Client: My target is a heavy metal transport/detoxification protein from Mycobacteriaceae: MPRPASTRHQQEPEEPTLAPYPRGVYLDVRIPGRGTTESEDGSSVMSTITYAVTGMTCGHCELSVREEVSGVAGVQDVEVSATAGTLIVTSSGPVDDAQILRAVDEAGYSAVRVV

My starting binder is a nanobody: QVQLVESGGGPVEAGGSLRLSCAASGRTDDIFLMAWFRQAPGKEREFLSVLLWANGAASIADSVKGRFTMSRDPAKITVYLQMNGLKPEDTAVYYCAAIDKSAGKFSLEPEGFDDWGQGTQVTVSS

The two are predicted to dock like this:
């Protein structure tokens, strides 16, 4: 059937690359189709997902969460705020919520996705 | 330590809308998450939505996405559940619940919530 599109293997096979993930809910950015030129169609260029996390009261808590979540496939940037109780994950493709929640659990905390 | 009082329930016809309110009092500066659940007769409590108190960001369960939305009024320390397109299967007691700020882990299962309201009945007639 279909053969793999001629994908350019740029890299070390050991490093997993981004896997295709569903997009976020930011539907409006796609509707105009105007994303053609400023295709940064914001959300499509990168997906930003916010999670609620609490209990990060120690000096190493943010670092631990950041380290574990950064190891999840597809994650490009991680912002953690103990004060706001937020974890913001930026990716250029879809990221599995379950993997994020598990990574936070490994760091000793819990998370739930919000908008 | 947070007291929660739901209101706004009642009878409504299918296709109708209702807005539930949940006012919080007591140690409200400890609130981390607020949530809505419902429980139909003979069933377990069902998670409907959760809201991060700090900024109002919310998430809605897939089963009611598109019909229900959750929001807050920080000045009144109140969360709302706007329910549109109501159906007879939405008939249930609706509960407000809260998780306070704490160290470590939390769960969105009913057992993971620290405070609960007494519930408000919603009855959707066909």
């Amino acid at each position: 059937m279909p053969r793999p599109a001629s994908t350019r293997h740029q890299q070390e096979p050991e490093e997993p690359t981004l896997a295709p993930y569903p997009r976020g809910v930011y539907l409006d950015v796609r509707i105009p189709g105007r994303g053609t030129t400023e295709s940064e169609d914001g959300s499509s260029v990168m997906s930003t997902i916010t999670y609620a996390v609490t209990g990060m009261t120690c000096g190493h808590c943010e670092l631990s969460v950041r380290e574990e979540v950064s190891g999840v496939a597809g994650v490009q940037d991680v912002e953690v705020s103990a004060t706001a109780g937020t974890l913001i994950v930026t990716s250029s493709g879809p990221v599995d919520d379950a993997q994020i929640l598990r990574a936070v659990d490994e760091a000793g905390y819990s998370a739930v996705r919000v908008v | 330590q947070v007291q929660l009082v739901e209101s706004g329930g009642g009878p409504v016809e299918a296709g109708g809308s209702l807005r539930l309110s949940c006012a919080a009092s007591g140690r409200t500066d400890d609130i981390f998450l607020m949530a809505w659940f419902r429980q139909a007769p003979g069933k377990e409590r069902e998670f409907l939505s959760v809201l991060l108190w700090a900024n109002g960001a919310a998430s809605i369960a897939d089963s009611v996405k598109g019909r229900f939305t959750m929001s807050r009024d920080p000045a009144k320390i109140t969360v709302y559940l706007q329910m549109n397109g109501l159906k007879p299967e939405d008939t249930a007691v609706y509960y407000c619940a809260a998780i306070d700020k704490s160290a470590g882990k939390f769960s969105l299962e009913p057992e993971g919530f620290d405070d609960w309201g007494q519930g408000t009945q919603v009855t959707v007639s066909s």

How does it sit?

Consultant: Every structure and effect on binding here comes from computation, not experiment. Numbering is sequential along each chain. The binder lies mostly against the target's strands. Its Phe32 in CDR1 covers target Ala52, Val53 and Thr54, while CDR2 reaches target Ala52 and Val114. In CDR3, Phe106 rests on target Thr54 and Ser110 through Val112, and Lys105 forms a salt bridge with target Asp105.

Client: The first round makes Leu52→Lys and Lys101→Asp in the binder. Leu52 rests on target Ala52, and Lys101 grazes target Thr54. Is this variant an improvement?

Consultant: No, it's a predicted step backward, with no reliable pose. A charge may suit the nonpolar Ala52 contact poorly, though reversing the charge at 101 could also matter.

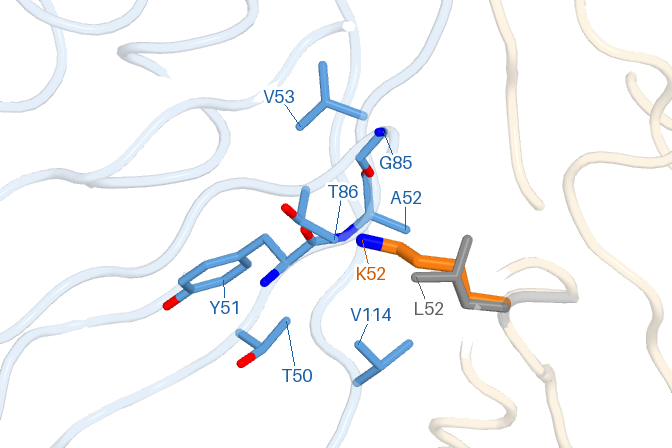
Leu52→Lys near target Ala52, Thr86 and Val114, with the old side chain gray, the new one orange and target residues blue. Dashes in these pictures mark polar contacts in a single prediction; the text counts only contacts that most of the models share.

Client: Leu33 brushes target Ala52 and Val112, and Ser102 shares a backbone hydrogen bond with target Gly55. If we make Leu33→Asp and Ser102→Gly, do we lose affinity?

Consultant: Yes, predicted affinity falls, and the placement becomes uncertain. Aspartate may be costly beside nonpolar side chains, or glycine may loosen CDR3. We keep the starting design.

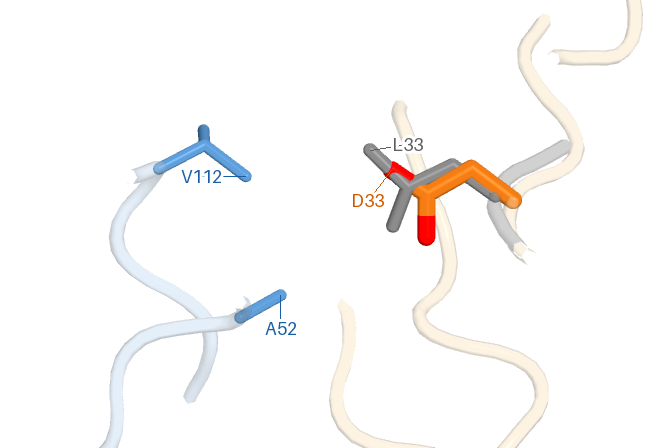
Leu33→Asp beside target Ala52 and Val112.

Client: Ala57 sits against target Val114. Does Ala57→Gln weaken the interaction?

Consultant: No, the modelled interaction tightens, making this the current lead. Glutamine keeps Val114, reaches target Thr50 and hydrogen-bonds to the backbone of target Val115, so its length and amide probably help in this pose. Binder Phe106 and Leu108 also pick up target Pro20, although binder Asp62 comes near the like-charged target Asp28.

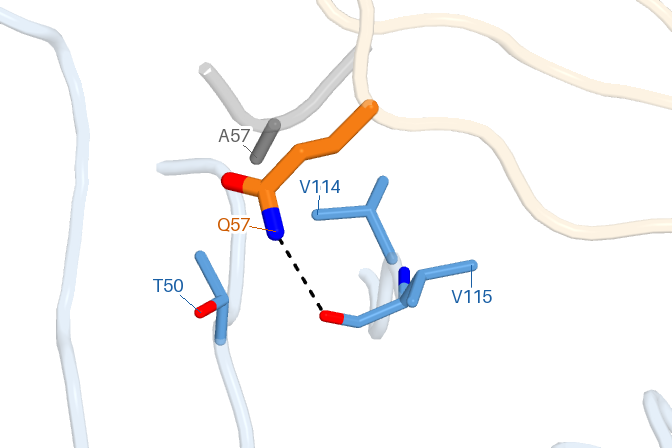
Ala57→Gln with target Thr50, Val114 and Val115.

Client: Now Ser59 hydrogen-bonds to the target's Arg113 backbone, Ser107 skims its Pro20, and Glu109 contacts its Pro22 and bonds to its Arg23 backbone. Do Ser59→Tyr, Ser107→Gln and Glu109→Ile improve on the current lead?

Consultant: No, they're a large predicted step backward, leaving no dependable pose. Disrupting those hydrogen bonds is a plausible cause, but the substitutions can't be separated.

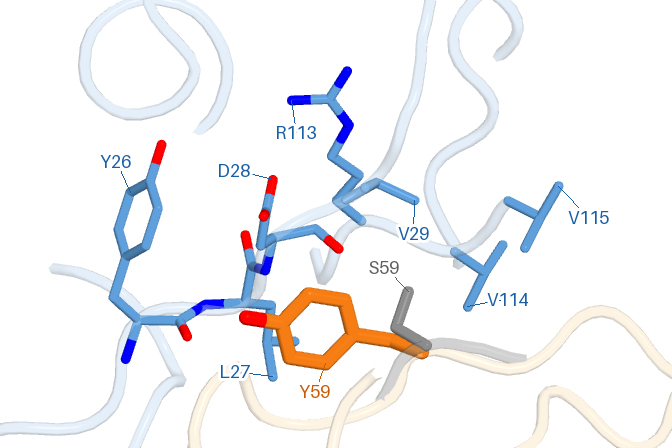
Ser59→Tyr near target Asp28, Arg113, Val114 and Val115.

Client: Gly104 pairs backbone to backbone with target Ser110. Do we lose affinity with Gly104→Ser?

Consultant: Yes, computed affinity falls sharply, and no convincing pose emerges. The loop may need glycine's compactness or unusual backbone angles here.

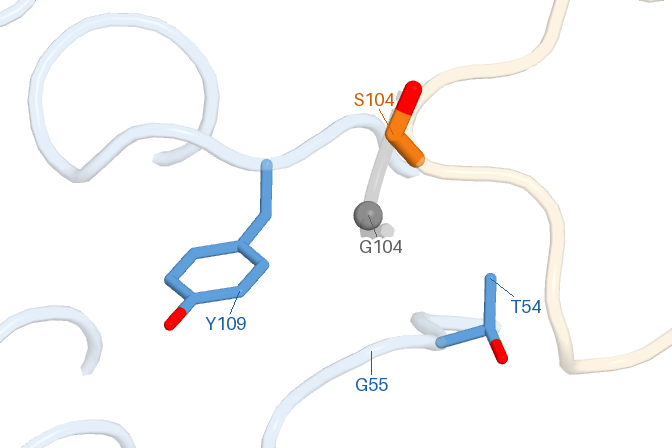
Gly104→Ser near target Thr54, Gly55 and Tyr109.

Client: Asn55 only grazes target Thr86. Does Asn55→Leu weaken the interaction?

Consultant: Yes, greatly in the prediction, with the binder's position left unresolved. So faint a contact doesn't explain that. The Gln57 design remains the current lead.

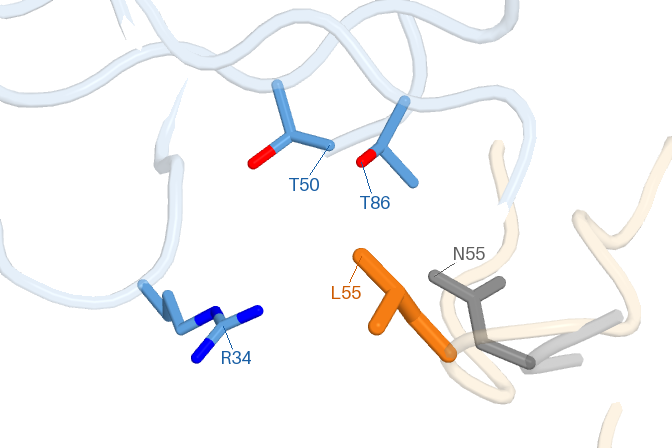
Asn55→Leu near target Arg34, Thr50 and Thr86.

Client: This round combines Phe32→Leu, Gln57→Ala and Phe106→Val. Phe32 covers target Ala52 through Thr54, Gln57 holds target Thr50, Val114 and Val115, and Phe106 meets target Pro20 and Ser110 through Val112, bonding to Ser110. Is the combination an improvement?

Consultant: Yes, a large predicted improvement, and all three carry forward. The pose shifts: Leu32 meets target Ala52 and Gly85, Ala57 meets target Val115, and Val106 trades target Pro20 for Thr54 while keeping its backbone bond to Ser110. Binder Leu33, Leu52 and Ala54 gain packing on target Ala52, Thr86 and Ala84, respectively. Backbone bonds to target Arg113 and Val115 go, as does the close approach of the two aspartates. Smaller side chains may let the binder settle closer, but no single substitution can claim the credit.

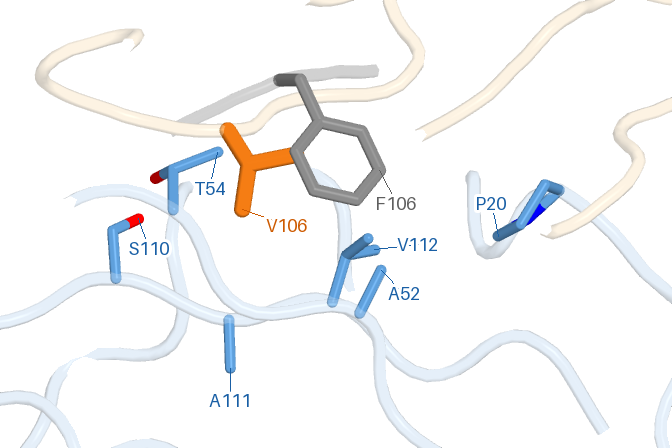
Phe106→Val among target Pro20, Ala52, Thr54, Ser110, Ala111 and Val112.

Client: Val50 just reaches target Val114, and Leu108 leans on target Val112. If we make Val50→Phe and Leu108→Ser, do we lose affinity?

Consultant: Yes, predicted affinity falls. In a shifted pose, Phe50 spreads over target Val112 through Val114, but Ser108 hardly meets Val112, and binder Ser59 loses its bond to the target's Val114 backbone. The ring apparently doesn't make up for those losses.

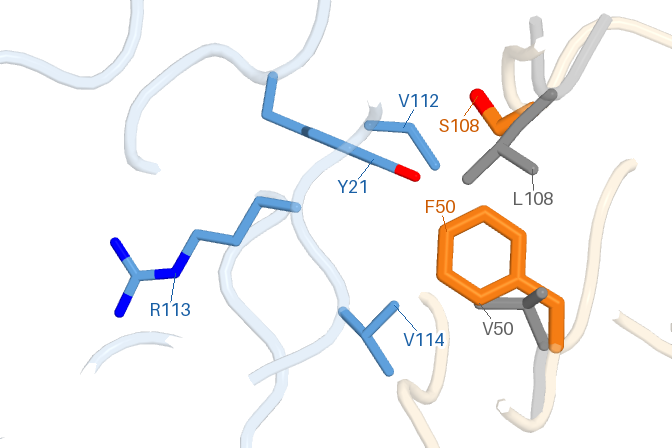
Leu108→Ser and Val50→Phe with target Tyr21, Val112, Arg113 and Val114.

Client: Leu33 and Leu52 both press on target Ala52, and Leu52 also covers target Thr86 and Val114. Do Leu33→Gln and Leu52→Gly weaken the interaction?

Consultant: Yes, the modelled interaction is far weaker, without a trustworthy pose. Together they probably strip the nonpolar cover from the target's Ala52.

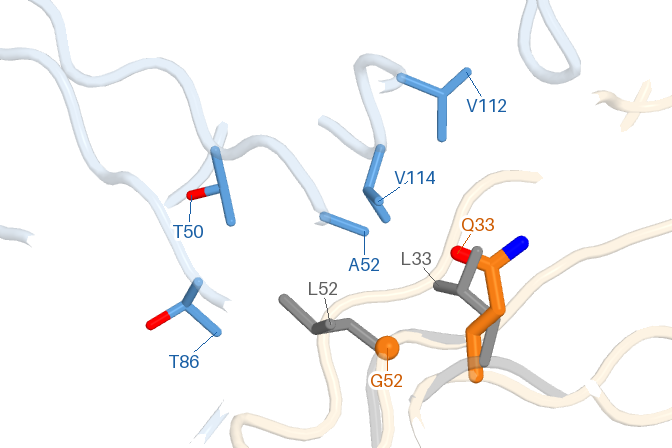
Leu52→Gly and Leu33→Gln around target Ala52, Thr86, Val112 and Val114.

Client: Leu32 lies on target Ala52 and Gly85. Is the Leu32→Asp variant an improvement over the current lead?

Consultant: No, it's a big predicted step backward, and no firm pose remains. Aspartate would probably have to shed water against an uncharged patch that offers no compensating charge.

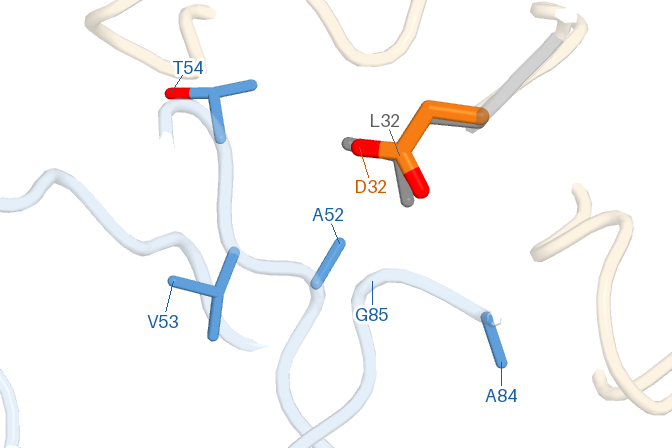
Leu32→Asp near target Ala52, Thr54, Ala84 and Gly85.

Client: Asn55 now brushes target Thr50, and Gly112 has no consistent target contact. Do we lose affinity with Asn55→Leu and Gly112→Asp?

Consultant: No, we're predicted to gain it, and this becomes the current lead. The pose shifts, Leu55 settles on target Thr86, and Leu32 adds target Thr54. Asp112 still has no lasting contact. Leucine may suit threonine's methyl group, but the same substitution fared badly earlier, so the gain seems to depend on the changed design around it, on Asp112, or on both.

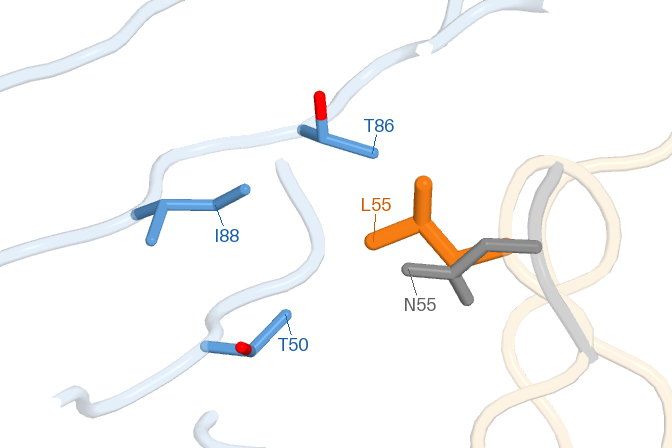
Asn55→Leu beside target Thr50, Thr86 and Ile88.

Client: Leu33 contacts target Ala52, Ser59 bonds to the target's Val114 backbone, and Leu108 contacts target Val112. Do Leu33→Asp, Ser59→Asp and Leu108→Ile weaken the interaction?

Consultant: Yes, severely in the prediction, with no credible pose. Asp33 would again face nonpolar surface, and Asp59 might repel target Asp28, though neither is tested alone.

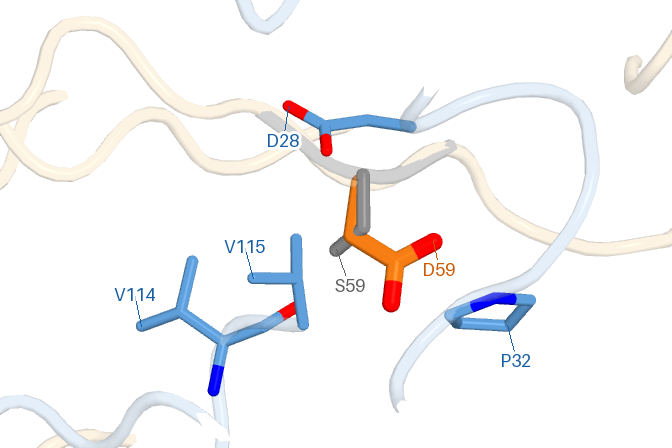
Ser59→Asp near target Asp28, Pro32, Val114 and Val115.

Client: Val106 sits among target Thr54, Ser110, Ala111 and Val112, its backbone bonded to Ser110. Is Val106→Tyr an improvement?

Consultant: No, it's a major predicted step backward. The binder takes a different pose, where tyrosine keeps the Ser110 bond and adds one to the target's Ala52 backbone, but loses Ala111. Phenylalanine fitted the earlier poses, so the ring and hydroxyl may simply be too bulky for this one.

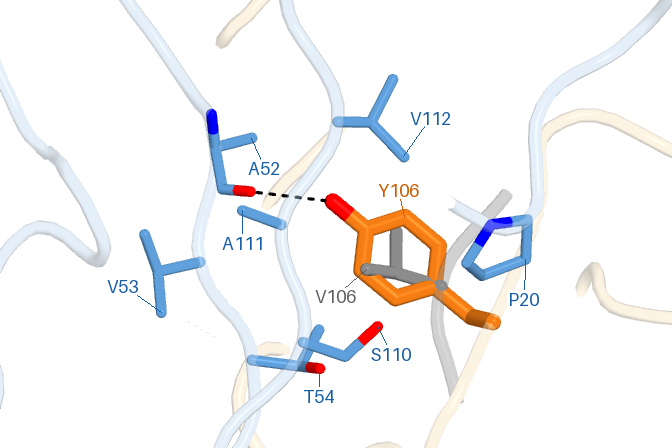
Val106→Tyr among target Ala52, Thr54, Ser110, Ala111 and Val112.

Client: Ala54 touches target Ala84, Ala103 both packs against and backbone-bonds to target Thr54, and Val106 sits as before. If we make Ala54→Glu, Ala103→Gly and Val106→Tyr, do we lose affinity?

Consultant: Yes, predicted affinity plunges, and the pose is uncertain. Tyr106 alone was already very costly, so this says little about the other substitutions.

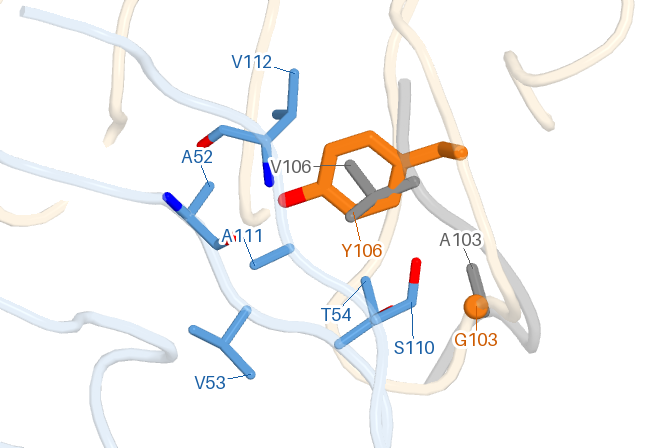
Val106→Tyr and Ala103→Gly near target Thr54, Ser110, Ala111 and Val112.

Client: Leu32 covers target Ala52, Thr54 and Gly85, and Ser59 bonds to the target's Val114 backbone. Do Leu32→Ala and Ser59→Arg weaken the interaction?

Consultant: No, the modelled interaction is essentially unaffected, and the current lead stays. In a shifted pose, Ala32 only skims Thr54, but Arg59 lies along Val114 and bonds to the target's Arg113 backbone. Binder Ala103 also gains a backbone bond with target Gly55. These gains may offset the lost packing.

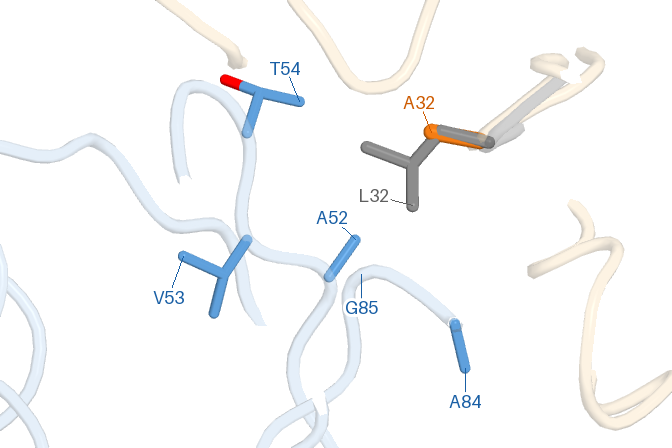
Leu32→Ala near target Ala52, Thr54, Ala84 and Gly85.

Client: Leu33 rests on target Ala52, and Ala103 on target Thr54. Lys101 bonds to the backbones of target Gly55 and Thr83 and touches target Ala84. Do Leu33→Lys, Lys101→Asn and Ala103→Gln improve on the current lead?

Consultant: No, they're a steep predicted step backward, with no settled pose. A charge at 33, shorter reach at 101 or crowding at 103 could each contribute.

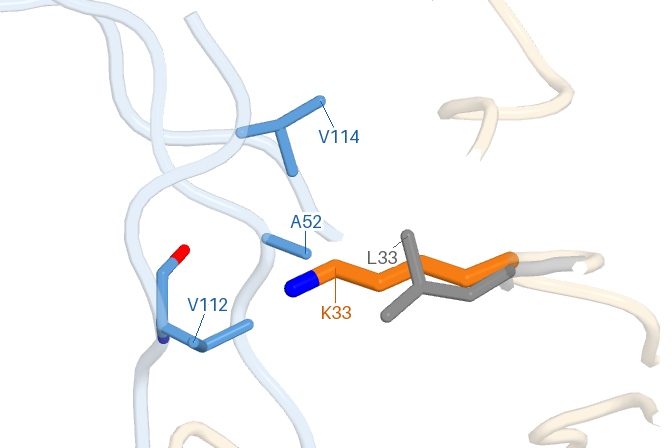
Leu33→Lys near target Ala52, Val112 and Val114.

Client: Given Val106's packing and its backbone bond to target Ser110, do we lose affinity with Val106→Pro?

Consultant: Yes, computed affinity falls a long way. Proline touches the same target residues but loses that bond, probably because it has no backbone NH to donate. The pose shifts, and although binder Gly104 now bonds to Ser110, Ala103 and Leu108 lose their packing on target Thr54 and Val112.

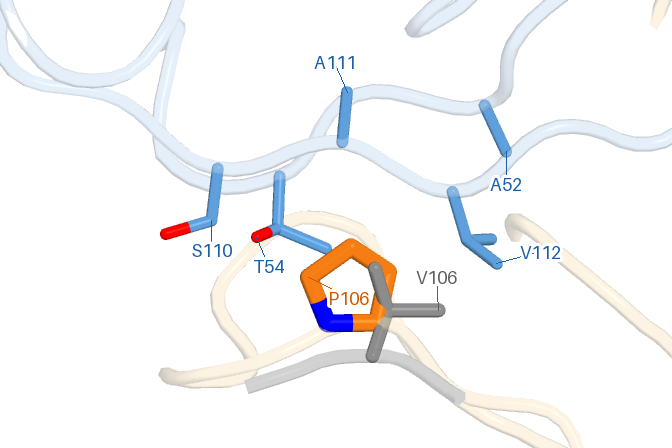
Val106→Pro with target Ala52, Thr54, Ser110, Ala111 and Val112.

Client: Gly104 lightly touches target Thr54 and Ser110, near Val106's contacts with both. Do Gly104→Ser and Val106→Leu weaken the interaction?

Consultant: Yes, they're predicted to weaken it. Ser104 remains marginal, and Leu106 keeps valine's contacts while adding target Ala52 and Val53. The pose shifts, and binder Lys101 gains a bond to target Thr54 as Ala103 loses its packing there. Added bulk may displace the loop, but Ser104 hurt an earlier design by itself, so leucine may not be at fault.

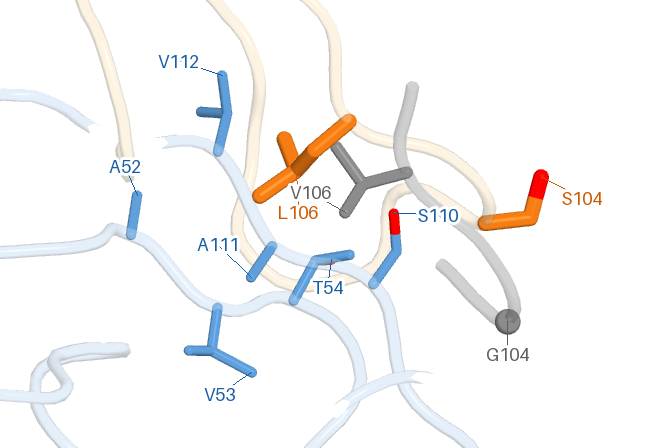
Val106→Leu and Gly104→Ser near target Ala52, Val53, Thr54 and Ser110.

Client: Which design comes out best overall?

Consultant: The one carrying Phe32→Leu, Asn55→Leu, Phe106→Val and Gly112→Asp, with position 57 back at alanine. It is predicted to bind far better than the start, with a confidently modelled interface: QVQLVESGGGPVEAGGSLRLSCAASGRTDDILLMAWFRQAPGKEREFLSVLLWALGAASIADSVKGRFTMSRDPAKITVYLQMNGLKPEDTAVYYCAAIDKSAGKVSLEPEDFDDWGQGTQVTVSS

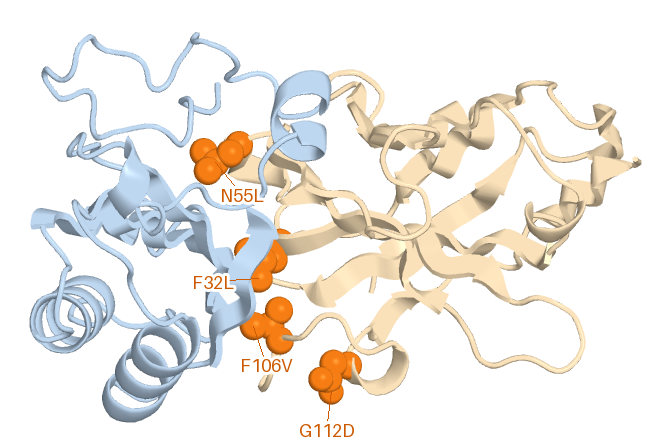
The final complex, with the target pale blue, the binder pale orange and side chains that differ from the start as orange spheres.

Client: So what does this target want from a binder?

Consultant: The predictions favor aliphatic side chains over its largely uncharged strands: leucines at binder positions 32, 33 and 52 around target Ala52, at 108 on target Val112 and, in this setting, at 55 on target Thr86. At 106 they favor a compact nonpolar residue whose backbone can bond to target Ser110.

Around that core, the favored design has Lys101 and Ala103 holding target Thr54, Gly55 and Thr83, small alanines at 54 and 57, and a hydrogen-bond donor at 59 facing the target's backbone near Val114.

The predictions disfavor aspartate at 32, tyrosine or proline at 106, and serine at 104. Polar or charged residues at 33 and 52 also look risky, though they appear only in combinations. Extra contacts don't guarantee better predicted binding, so each substitution needs judging again whenever the pose moves.